# Mutating a minibinder against a gammaproteobacterial fimbrial protein

The target was a fimbrial protein from Gammaproteobacteria.

Target sequence: MVRSAKPLSGVALACVLVSSGIQAADTAEVNFTAQISDGTCDVQLSQSSLQFGIHKAVDFQSGATVAMLPLTATVICSGATTPKMSVSGSTPYSDSTIFRDPGSVATGVGFMVRQDTGDIDLGSFYNPSQAVSNNVSFALSPVGNAGTPHNEPFLLGLVRAGIESVTPGAVKSTLTFTVSFD

Starting binder: MKYEETLEENENGFQYRILTDDGISYRLPINALIYEPEDDDWSEEELEEALEEYRKELEKFLEEIKNQ

In silico complex, binder last:
Amino acid sequence: MVRSAKPLSGVALACVLVSSGIQAADTAEVNFTAQISDGTCDVQLSQSSLQFGIHKAVDFQSGATVAMLPLTATVICSGATTPKMSVSGSTPYSDSTIFRDPGSVATGVGFMVRQDTGDIDLGSFYNPSQAVSNNVSFALSPVGNAGTPHNEPFLLGLVRAGIESVTPGAVKSTLTFTVSFD
Amino acid sequence: MKYEETLEENENGFQYRILTDDGISYRLPINALIYEPEDDDWSEEELEEALEEYRKELEKFLEEIKNQ
């Protein structure tokens, strides 16, 4: 796992707000990962993008998942905790577990996100009741020690959206993975 | 409340990280190209066309993310 550590050339541009009530020392700046003694976590994704490639429209049968790609979230917390995560994006279908950005050209398809339990294959991936719903918080595995990285595995799948007609073109989604502080 | 926004390039590519009072967020762009060949299988020309279209769409999408 690689953590991005490039020097922050934009720090002077991006520092806008100070979290009040945490720091009483000479400096008022709050470092969430260094100054909070409980429940705070940092996270990094194993991929900067997921590229599902080219797929034939005819391959999207009812309930189909045509491809799955793994993604790992590596979580490091300041103390023992059960971190919470949510995933947000555009969900234009009636099913809030299928993501698709409005700039997409293809219709009737999208992306589904599932926590990887180790027993999911292509034939069993499509499962709205077990998939991550847009903006709905879910628990990650508990973290027992400060500073110990924990890997949370996910599978993302390219799926047919219910009974919608499938039409060709590009399909895309920008997902926002958020690990919450408590 | 302190916000830190960084665009980081690492061996996994570009990652856009946002730090707020409420949490830490990362953006993950995801894409595919759905193609409809004339028959149920690709011709060589159709495959080349689809690959070029995919490459162009991917470059455009990733460039949009880098310039946010």

All structures and binding outcomes here are computed predictions, with no experimental measurements behind them.

## Trial 1

Binder mutations Y26I, N31I, L33Y and W42L were together predicted to strengthen binding, and the variant became the working design. I26 still lay against target V43, Q44 and L45, though without tyrosine's hydrogen bond to V43. I31 added contact with target Q51, and Y33 kept leucine's partners. L42 let go of target I54 and K56, which binder Y35 now covered. No single mutation could be credited.

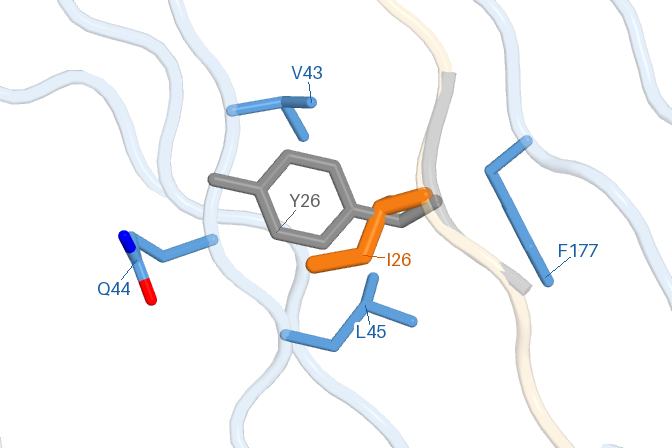
Y26I beside target V43, Q44, L45 and F177, with the old side chain overlaid in gray, the new one orange and the target's residues blue. Here and below, any dashes link polar atoms that lie close in one sampled model; the description keeps to bonds found in a majority of the models.

## Trial 2

With I30Y, A32S, E36R and P37Q, the binder ranked far lower than the working design, and no reliable complex emerged. Binder I30 and A32 had faced hydrophobic target residues, including F111, L156 and L158. Burying hydroxyl groups there may have been costly, since they must shed water to enter.

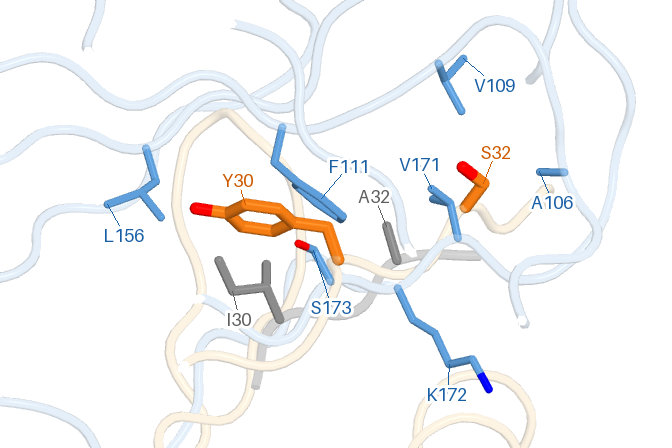
I30Y and A32S, overlaid on the earlier pose, near target F111, L156 and V171.

## Trial 3

I24M, L28Y, L58Y and L62N were predicted to weaken binding greatly. Binder L28, on the third strand, had nestled among target L45, L50, L71 and F177. Tyrosine kept these partners and hydrogen-bonded to the backbone of target S49, but its bulk may have strained the fit. Meanwhile M24 lost contact with target D42 and F181.

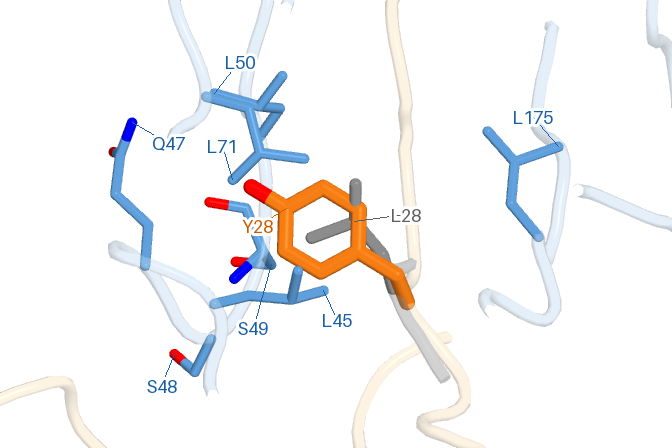
L28Y among target L45, S49, L50 and L71.

## Trial 4

The combination of N12D, Q15R, D22W and R27F ranked higher, and all four mutations joined the working design. R15 retained a hydrogen bond to the backbone of target L45 and also leaned on S48, while F27 extended from target T174 to T176. D12 and W22 left their contacts unchanged, and binder R17 gained a hydrogen bond to target Q44. Broader surface coverage possibly helped.

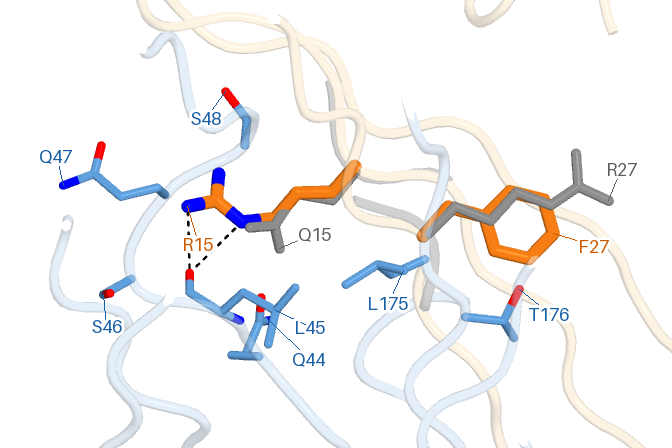
Q15R and R27F with target Q44, L45, S48 and T176.

## Trial 5

L28V, E36W, E57F and L58T ranked lower than the updated working design. V28 preserved its backbone pairing and touched target F177, but no longer reached L45, S49, L50 or L71, suggesting an underfilled pocket. On the binder's helix, T58 only grazed target Q51. W36 and F57 kept their predecessors' contacts.

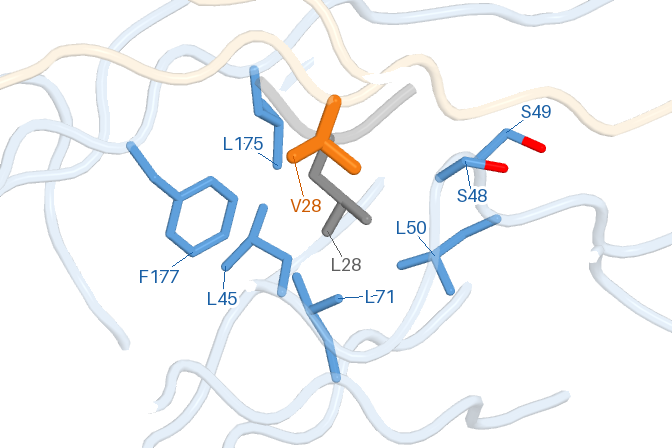
L28V with target L45, L50, L71 and F177.

## Trial 6

Introducing D12T, G23F, I24F and I30F was predicted to weaken binding. F30 remained in its hydrophobic pocket but exchanged target F52 for S173 and F177, and the other new rings also found fresh partners. However, T12 lost the hydrogen bond to target S48, and binder R17 lost its salt bridge to target D42. Such losses may have outweighed the added packing.

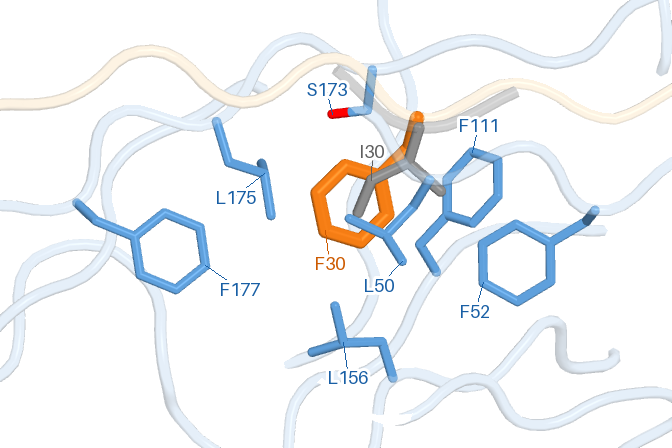
I30F among target L50, F52, F111, L156 and F177.

## Trial 7

The variant carrying D12N, I26Y, I31F and L51E ranked much lower. F31 shifted from target Q51 toward A170, while Y26 regained its hydrogen bond to target V43. E51 placed a charge against hydrophobic target I54, a plausible penalty. Binder R17 also lost its hydrogen bonds to target V43 and Q44.

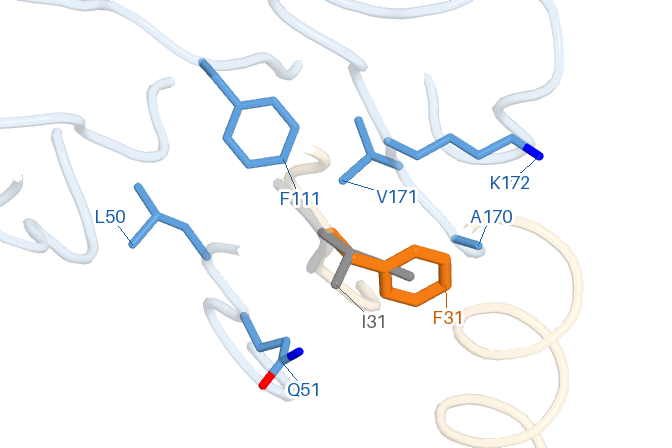
I31F near target Q51, A170 and K172.

## Trial 8

L19T, I34Q, L51V and E57I were predicted to weaken binding sharply, and the binder could not be placed with confidence. Its I34 had occupied a nonpolar pocket formed by target A57, F60, A106, P168 and V171. Glutamine's polar amide probably suited that site poorly, although the helix mutations could have contributed.

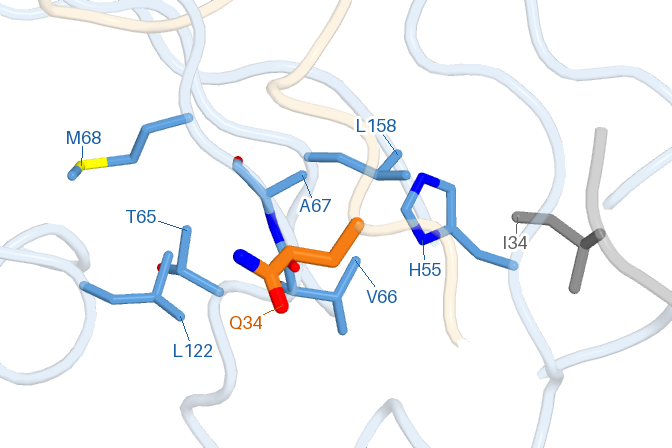
I34Q, overlaid on the earlier pose, with target H55, V66, M68 and L158.

## Trial 9

Together, T6M, I31W, A32Y and F61E ranked far lower, giving no trustworthy bound structure. Binder A32 had fitted against target F111 and L158, where a tyrosine ring may have lacked room. Binder I31 and F61 had both rested on target K172, so that packing was also at risk.

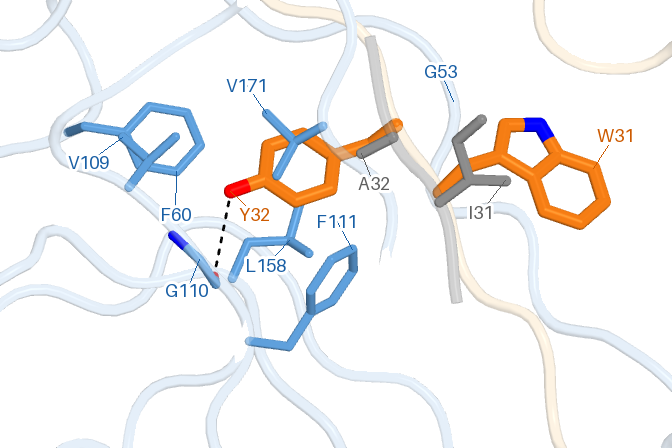
A32Y and I31W with target F60, F111, L158 and V171.

## Trial 10

Weaker binding was predicted for R15I, I26T, I30M and Y35L. I15 lost arginine's contacts with target L45 and S48, and T26 no longer touched target Q44. M30 and L35 kept their predecessors' partners, so their contacts did not explain the decline, though immobilizing a flexible methionine can carry a cost.

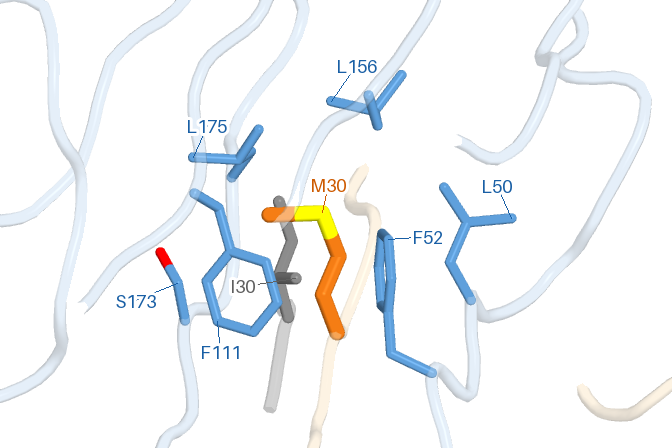
I30M among target L50, F52, F111, L156 and L175.

## Trial 11

I24F, I34M, L51F and L58Y left the design ranked much lower. The binder shifted on the target: F24 moved from target D42 and V43 to F32, Q35 and T40, while M34 gave up target A57 and V171 for other neighbours. Binder R17 lost its salt bridge. The altered side-chain shapes may have disturbed how the strand sat.

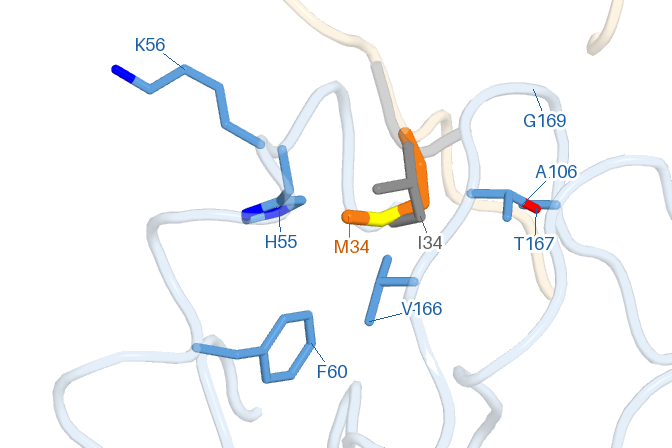
I34M near target H55, K56, F60, A106 and V166.

## Trial 12

T6W, R17Y, I24N and Y35N were predicted to weaken binding substantially. In a shifted pose, Y17 made none of arginine's links to target D42, V43 and Q44. N24 traded packing for a hydrogen bond to target D42, and N35 kept only its backbone bonds. Strand pairing apparently could not make up for the lost side-chain contacts.

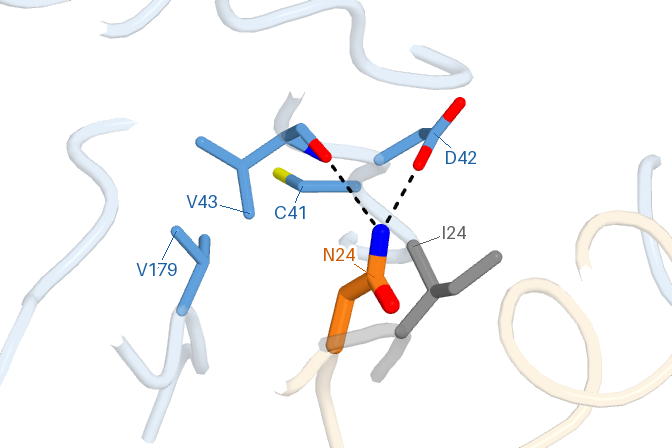
I24N beside target D42, V43 and V179, with the old binder overlaid on the new pose.

## Trial 13

A far lower ranking followed T6V, E8V, R17E and L51P. E17 put a negative charge near target D42, replacing a salt bridge with likely repulsion. P51 still touched target I54, but proline lacks a backbone amide hydrogen and may have destabilized the binder's helix. V6 gained contact with target F32.

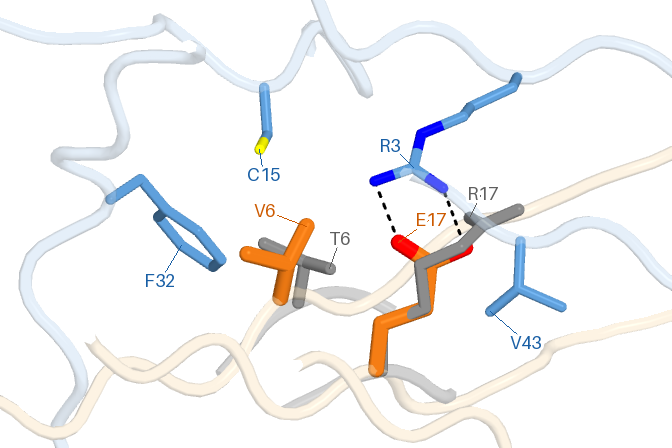
R17E and T6V with target F32 and V43, the old binder overlaid on the new pose.

## Trial 14

R17L, G23S, S25V and A32W were predicted to weaken binding severely, leaving the binder's placement uncertain. L17 could not form a salt bridge with target D42, and V25 lacked the hydroxyl that had bonded to target T178. W32 was probably too large for alanine's space against target F111 and L158.

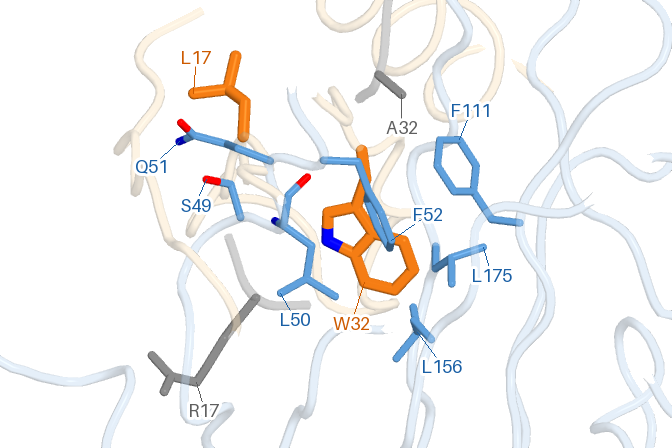
A32W and R17L, overlaid on the earlier pose, with target F52, F111 and L156.

## Trial 15

The binder ranked lower with R17F, I24W, S25K and E57Q. F17 made no lasting contact with the target, and K25 lay along target T176 and T178 without serine's hydrogen bond. W24 bonded to the backbone of target C41 and touched F181, seemingly too little compensation.

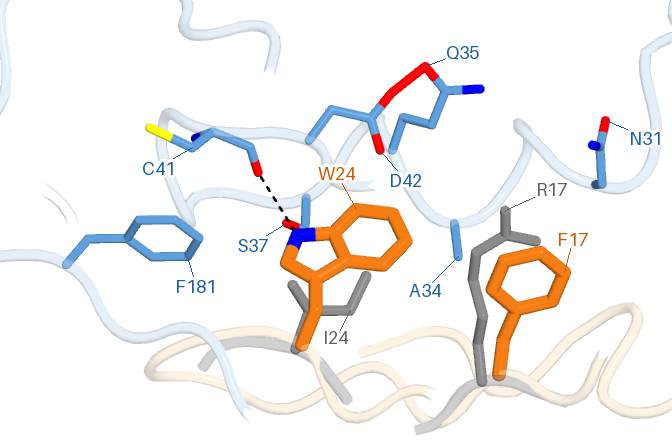
I24W and R17F with target C41, D42 and F181.

## Trial 16

R15I, R17T, I24V and P29T were predicted to weaken binding. V24 preserved isoleucine's contacts, and T29 added hydrogen bonds to target S48 and S49. Removing both second-strand arginines, however, erased their polar links to target D42 through L45, which may have mattered more.

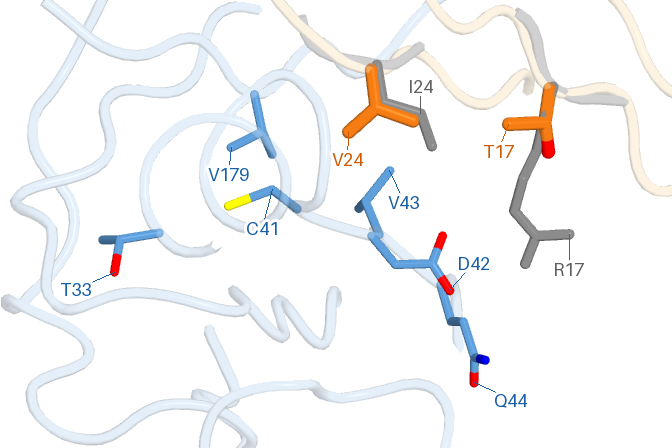
I24V and R17T with target D42, V43, Q44 and V179.

## Trial 17

With T6F, I26F, P29Q and Y54S, the design ranked far lower and yielded no dependable pose. F26 might have crowded target V43, Q44 and L45, although the starting design had accommodated tyrosine there. S54 removed the helix's aromatic contact with target G53 and I54. The cause remained unresolved.

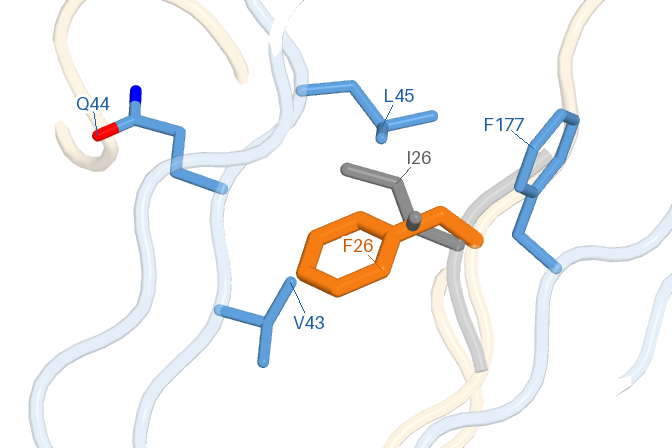
I26F beside target V43, Q44, L45 and F177.

## Trial 18

I26F, I31F, Y33F and I34L were predicted to weaken binding markedly. All four kept their backbone pairing, but F26 lost target Q44, F31 swapped target Q51 for A170, and L34 exchanged target A57 and V171 for V109. As in trial 7, rings at binder positions 26 and 31 coincided with binder R17 losing hydrogen bonds. Shape appeared to matter alongside hydrophobicity.

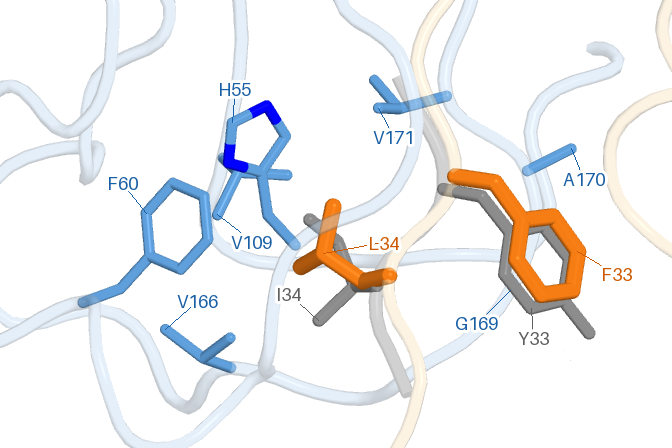
I34L and Y33F with target H55, F60, V109 and V171.

## The final design and what the target wants

The best design came from trial 4 and ranked higher than the start. It carried N12D, Q15R, D22W, Y26I, R27F, N31I, L33Y and W42L.

Final binder: MKYEETLEENEDGFRYRILTDWGISIFLPIIAYIYEPEDDDLSEEELEEALEEYRKELEKFLEEIKNQ

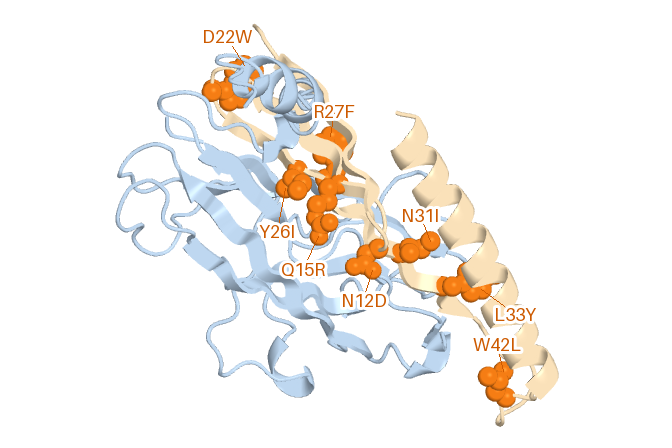
The final complex, with the target pale blue, the binder pale orange and side chains that differ from the start as orange spheres.

Because mutations always came in groups, preferences at single positions are inferences. The predictions favor a binder strand, residues 24 to 35, that pairs with the target backbone along G169 to V179 on one side and L50 to A57 on the other. Its anchoring side chains are best kept aliphatic and closely sized: isoleucine at 24, 26, 30 and 34, leucine at 28, and a small alanine at 32.

Around these anchors, the predictions favor binder R17 opposite target D42, binder R15 reaching the backbone of target L45, and binder I31 against target Q51 and K172. Binder Y35, L51 and Y54 supply nonpolar cover for target I54. They disfavor polar or aromatic replacements at the anchors, a shorter side chain at 28, loss of the positive charge at 17, and glutamate or proline at helix position 51.